# Mutating a minibinder against KhpA

The target is the RNA-binding protein KhpA from Chloroflexota.

Target sequence: MDYKKLHDLLEFIAKGLVNDPESVKVDSSIEENTVHLKLSVATEDIGRVIGKQGRVANSIRHLLRAAASREGMQVIMDVVEPE

Starting binder: SEEEEELVEKLEDELDEAFDEQEEEVIEELKISDAEDKEFVKNFANALKDVLKIIIEEYAGSIDASAIISKFKSFTKDILED

Here is the predicted structure of the unmutated complex.
Amino acid sequence: MDYKKLHDLLEFIAKGLVNDPESVKVDSSIEENTVHLKLSVATEDIGRVIGKQGRVANSIRHLLRAAASREGMQVIMDVVEPE
Amino acid sequence: SEEEEELVEKLEDELDEAFDEQEEEVIEELKISDAEDKEFVKNFANALKDVLKIIIEEYAGSIDASAIISKFKSFTKDILED
Repeated sequence: MDYKKLHDLLEFIAKGLVNDPESVKVDSSIEENTVHLKLSVATEDIGRVIGKQGRVANSIRHLLRAAASREGMQVIMDVVEPE
Repeated sequence: SEEEEELVEKLEDELDEAFDEQEEEVIEELKISDAEDKEFVKNFANALKDVLKIIIEEYAGSIDASAIISKFKSFTKDILED
């Protein structure tokens, strides 16, 4: 299973969305048939990635699920705060 | 505002036209003939378009949509890779 495609897709969308693309980081891991993607952005960009009532984040999750089902995988995306 | 709503509608109409063209081009360039693969291209394009529409609605076009659209073909090719 190659989850690099999901990692690259999320990273590209996030960099196009945020005000500080250089702070975008995507950490990926796989457990069985589920890819876990953790999106980290600058603190000032967290609201842009989530959107009102989570609309933006949920649309991105839908996109990732469409791509993941073609690869025979499931995907979970979390927006995480920077340390 | 009424001006933002008109801008959003115009941007979404332009987005719909761009993705109709890109979907057709991807199918031709990648020589996709399998019905299952054609359905994936359609579903993936719609999902990406929905992301962009939601961002346009939230931020009134404060996103580089053309850059994301230009990568649609390469992501589609990578996912459909045999």

All structures and outcomes here come from computation, not from measured binding.

## Y59F and F75Q

With Y59F and F75Q, the mutant ranks far worse than the starting binder, its parent. Removing the hydroxyl at binder position 59 ends hydrogen bonds to the backbone of target G47 and R48, though the ring stays packed. In helix 3, Q75 still meets target L9 and F12 but loses D8. A polar amide is plausibly a poor partner for those nonpolar side chains.

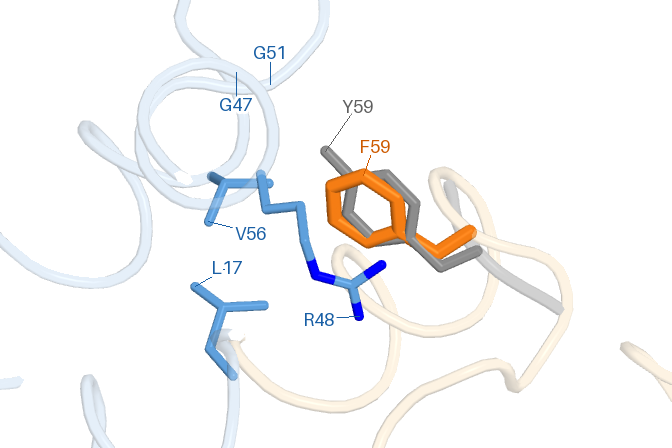
Y59F beside target L17, G47 and R48, with the old side chain gray, the new one orange and target residues blue. These views use one predicted model apiece and draw its polar contacts as dashes; the text counts only contacts that most of the models share.

## L48Q, I55V, K71A and L80K

Computed binding drops sharply with L48Q, I55V, K71A and L80K. In the parent, these positions lie against target L63, L17, F12 and R70, respectively. The mutant has no reliable pose, but burying an amide at 48 and placing lysine near an arginine could both be costly.

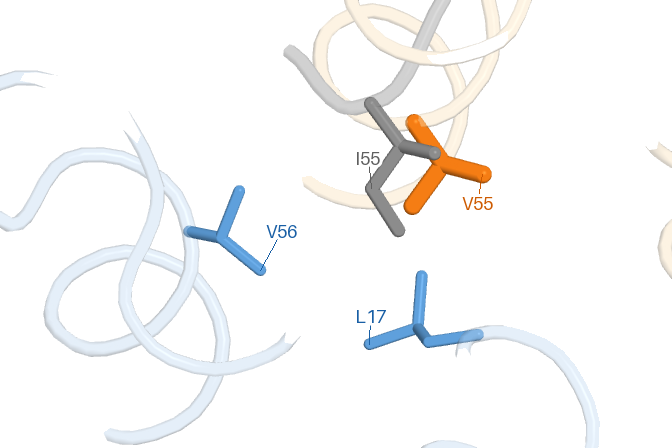
I55V with target L17 and V56.

## E17K, D50N, I54V and T76V

The combination E17K, D50N, I54V and T76V ranks better and becomes the parent. In helix 2, V54 preserves the packing against target R55 and V56 and adds S59, which the binder's N50 also grazes. Binder positions 17 and 76 make no lasting contact before or after. The fit around S59 may help, but no mutation is tested alone.

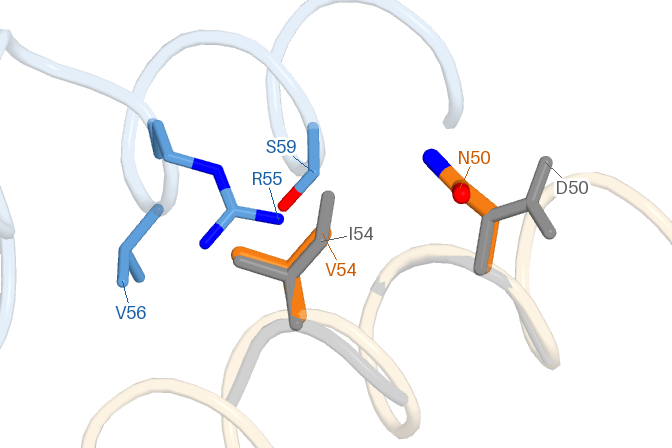
I54V and D50N near target R55, V56 and S59.

## I63P, A67K, D78I and I79L

Together, I63P, A67K, D78I and I79L are predicted to be strongly deleterious. The loop residue P63 leaves target G16 and L17, K67 loses a faint contact with target F12, and position 78 loses its backbone hydrogen bond to target K5. L79 gives up target A67 and R70 and only brushes L9. Binder F72 replaces I68 against target F12, suggesting that helix 3 sits differently.

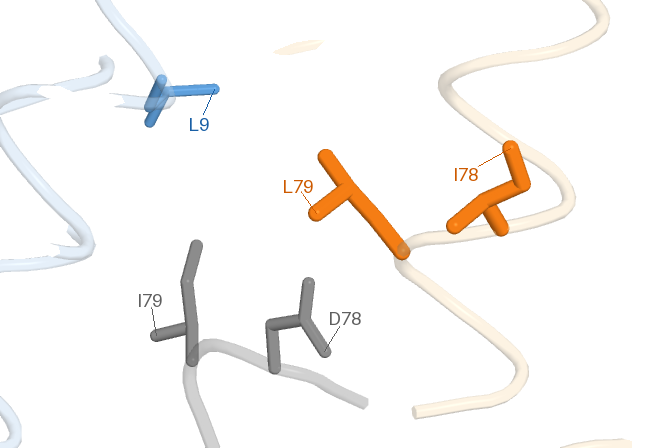
I79L and D78I near target L9, with the old binder overlaid on the new pose.

## I63L and F75L

The I63L and F75L mutant comes out far behind in the prediction. Binder L63 loses target L17 and scarcely reaches G16, while L75 retains target L9 but loses F12. Both remain hydrophobic, so shape probably matters: leucine lacks the broad face of an aromatic ring.

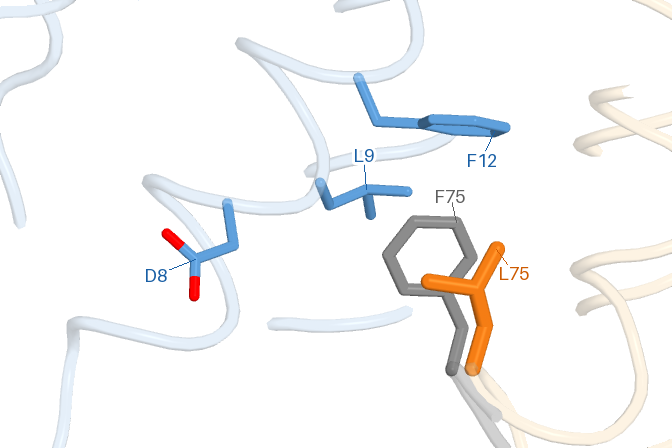
F75L with target D8, L9 and F12.

## D37H, F40L, I68Q and I79M

D37H, F40L, I68Q and I79M give a mutant predicted to bind much more weakly. H37 loses the salt bridge to target R70, and binder L80 also leaves that arginine. L40 and M79 still rest on it, the latter adding a backbone hydrogen bond but losing target A67. Q68 puts a polar group against target F12 and I13. Either that mismatch or the disturbance around R70 could explain the drop.

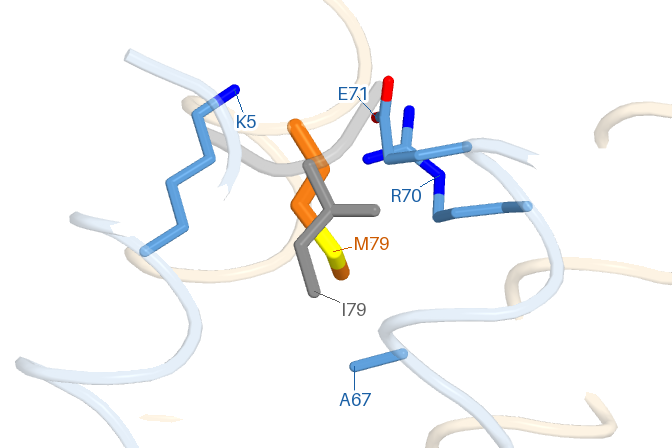
I79M among target K5, A67, R70 and E71.

## F40Y, I55N, E58R and F75H

Combining F40Y, I55N, E58R and F75H sends computed binding far down, and no dependable pose emerges. The parent's E58 forms a salt bridge with target R55, which arginine would be expected to repel. The other mutations add polarity where the binder packed against target R70, L17, L9 and F12.

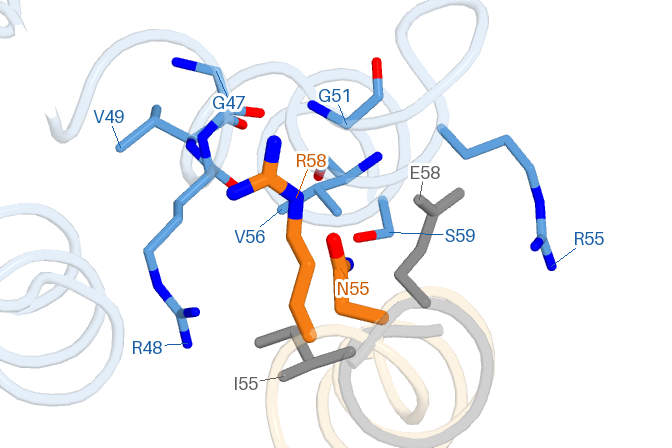
E58R and I55N overlaid on the parent's pose, near target R48, G51, R55 and V56.

## Y59F, I63P, D64G and E81S

The set Y59F, I63P, D64G and E81S is predicted to be beneficial and is carried forward. F59 stays on target R48 without tyrosine's hydrogen bonds, P63 only skims target G16 and R48, and S81 lightly meets target K5. G64 gains a backbone-to-backbone hydrogen bond with target G16, perhaps because glycine lets the loop bend closer.

Y59F and I63P both appeared in poorly ranked mutants, so a group's outcome need not apply to each member.

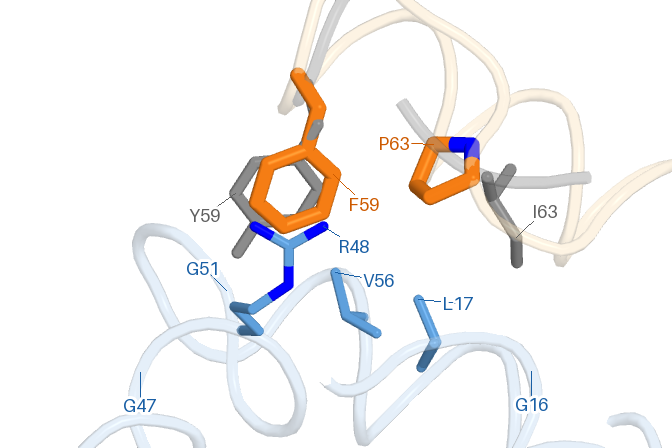
Y59F and I63P near target G16, L17, G47 and R48.

## V51A and I79E

V51A with I79E ranks far worse than the new parent. In helix 2, the smaller A51 keeps target S59 but loses I60 and L63, probably leaving a hydrophobic gap. E79 gains salt bridges to target K5 and R70, yet approaches the like-charged E71, and binder F75 slips off target F12. The new ion pairs apparently do not compensate.

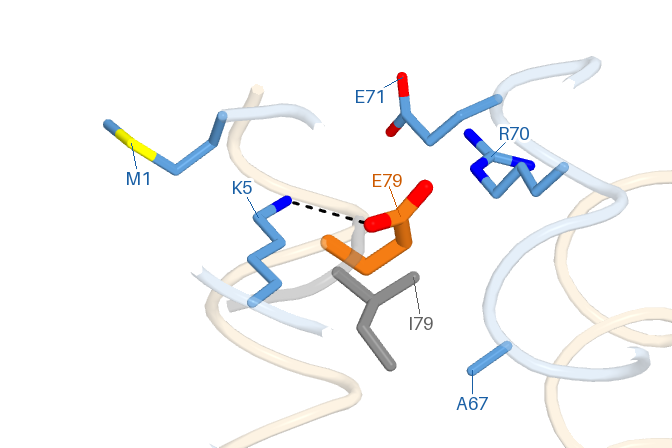
I79E with target K5, A67, R70 and E71.

## F40G, V51L, I68R and F75L

Predicted binding is much weaker with F40G, V51L, I68R and F75L, and the pose shifts. G40 has almost no contact with target R70, L51 trades target L63 for I13, and L75 loses target L9. R68 abandons target F12 and I13, hydrogen-bonding to N19 and the L17 backbone near the positive R48. The binder's D37 salt bridge and G64 hydrogen bond also disappear.

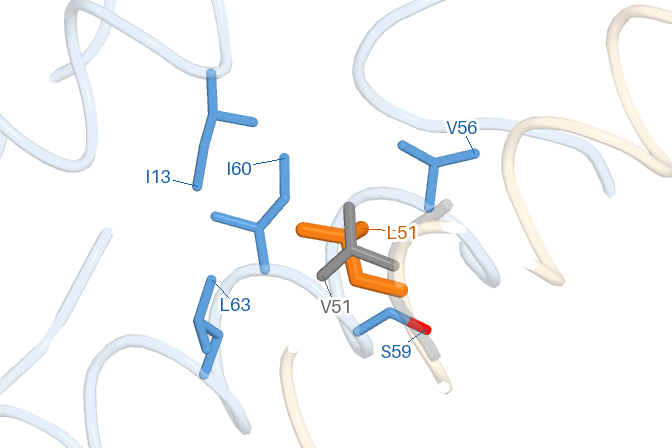
V51L among target I13, S59, I60 and L63.

## P63E, A67Q, D78N and L80I

The prediction puts P63E, A67Q, D78N and L80I far behind the parent. E63 and Q67 remain marginal contacts, and N78 preserves the backbone hydrogen bond to target K5. I80 largely withdraws from target R70, and binder G64 loses its bond to target G16, possibly because proline had shaped the loop. These modest changes only partly explain so large a drop.

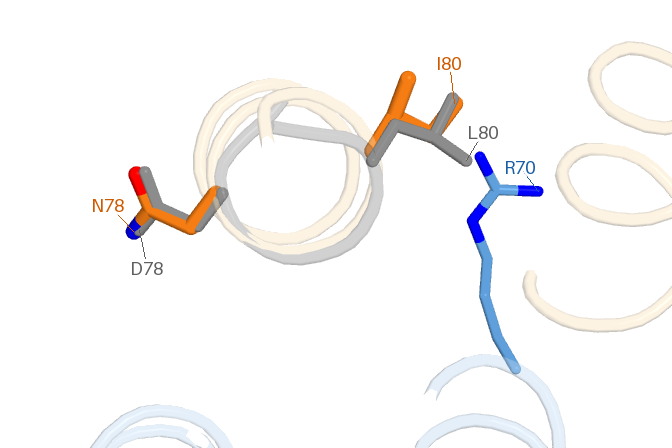
D78N and L80I, shown with target R70.

## F40V, A47N, F75W and S81D

F40V, A47N, F75W and S81D rank far worse, leaving the pose uncertain. Valine offers target R70 less surface, asparagine brings polarity to target L63, and tryptophan may be too bulky beside target L9 and F12. Binder position 81 had only grazed target K5.

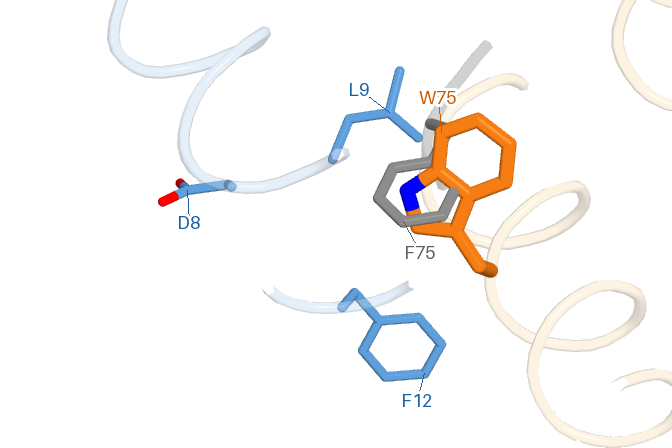
F75W overlaid on the parent's pose, beside target D8, L9 and F12.

## E58D, F59L, A67P and L80A

Computed binding falls steeply with E58D, F59L, A67P and L80A, and the complex cannot be modelled with confidence. Aspartate keeps the charge of binder E58 but may be too short to hydrogen-bond to the backbone of target K52. L59 and A80 offer less surface to target R48 and R70, and proline may distort helix 3.

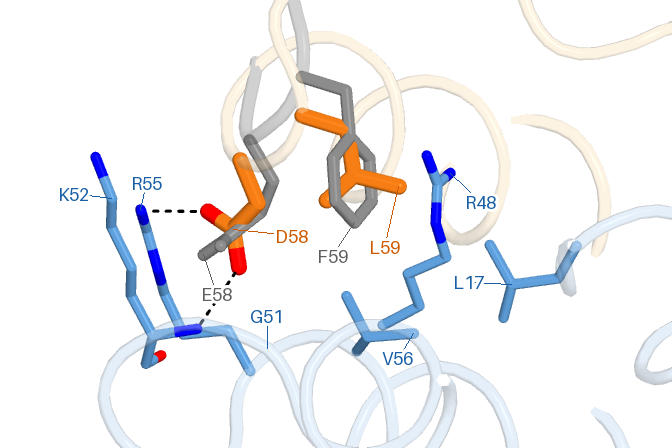
E58D and F59L near target R48, G51, K52 and R55.

## E58Q, I68S, F75V and L80Y

The mutant carrying E58Q, I68S, F75V and L80Y comes out far behind, again without a trustworthy pose. Q58 retains length but loses negative charge near target K52 and R55. S68 and V75 shrink side chains that covered target F12, probably weakening the hydrophobic interface, while Y80 adds bulk beside target R70.

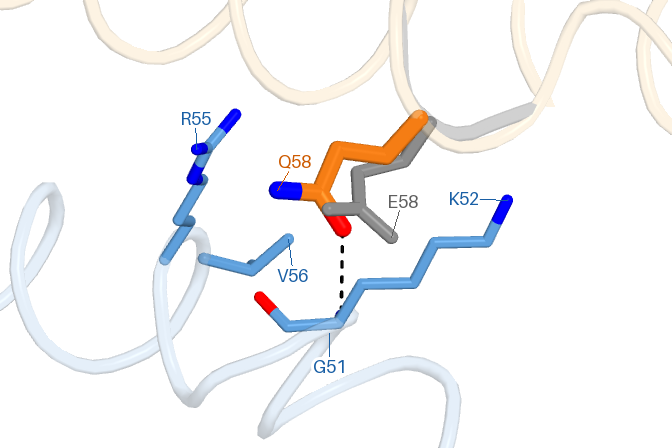
E58Q with target G51, K52, R55 and V56.

## S33T, F40Y, N50E and F75Q

S33T, F40Y, N50E and F75Q are predicted to be highly deleterious. T33 makes no persistent contact, Y40 stays on target R70, and position 50 moves its faint contact from target S59 to H62. Q75 loses target L9, and binder F72 replaces I68 on target F12 and I13. Losing the ring at 75 may unseat helix 3.

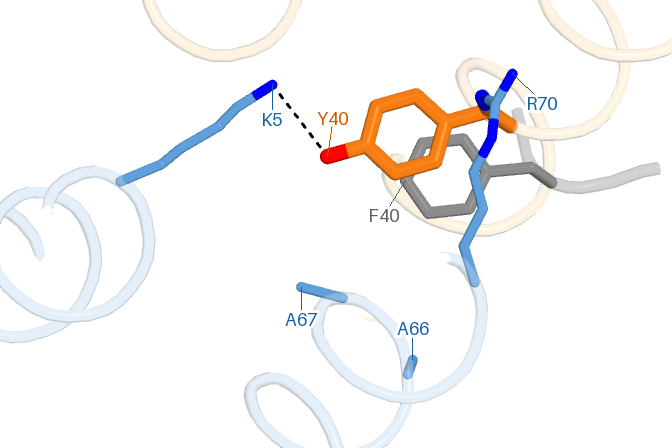
F40Y with target K5, A66, A67 and R70.

## L48Y and I55A

With L48Y and I55A, the mutant is predicted to bind more tightly and replaces the parent. In helix 2, Y48 keeps target L63 and extends to L9 and I13. A55 nearly loses target L17, but binder V51 and S62 now pack there, and S62 hydrogen-bonds to the target G16 backbone. Some packing on target F12, V56 and S59 is lost. The larger ring and smaller alanine may complement each other, though their effects are not separated.

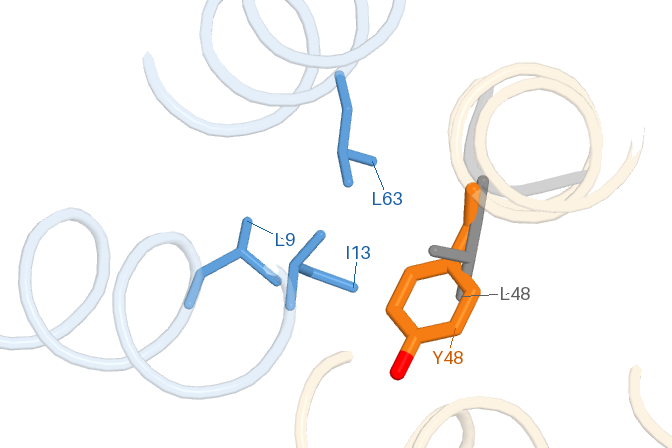
L48Y beside target L9, I13 and L63.

## The final design

The best design carries E17K, L48Y, D50N, I54V, I55A, Y59F, I63P, D64G, T76V and E81S. It ranks far better than the start and has a confidently predicted interface.

Final binder: SEEEEELVEKLEDELDKAFDEQEEEVIEELKISDAEDKEFVKNFANAYKNVLKVAIEEFAGSPGASAIISKFKSFVKDILSD

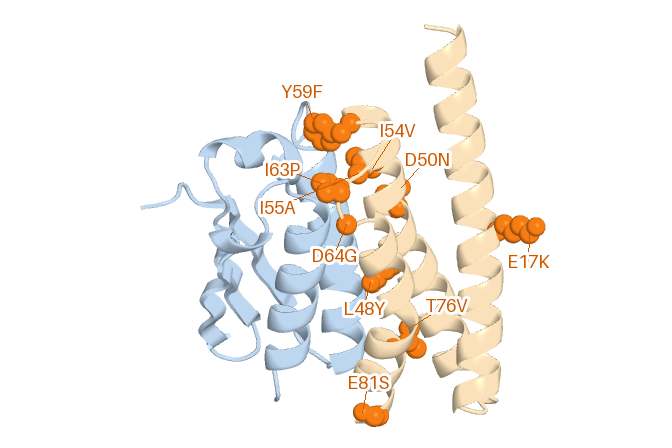
The final complex, with the target pale blue, the binder pale orange and side chains that differ from the start as orange spheres.

## What KhpA wants from a binder

The predictions favor close hydrophobic packing on target L9, F12, I13, L17, I60 and L63, supplied by binder F44, A47, Y48, V51, I68 and F75. Position 48 accommodates an aromatic ring alongside alanine at 55, while 51 seems best suited to valine. Every mutant replacing F75 or making position 68 polar ranks far worse, although each carries other mutations too.

Around this core, the predictions favor acidic side chains facing the target's arginines: binder D37 at R70, and E57 and E58 at R55. Binder F40, I79 and L80 add nonpolar packing against R70, as F59 does against R48. The binder's loop appears to suit P63 with G64, whose backbone bonds to target G16.

The predictions argue against polar groups in the core, shortening or changing the charge of E58, and trading hydrophobic packing for extra salt bridges.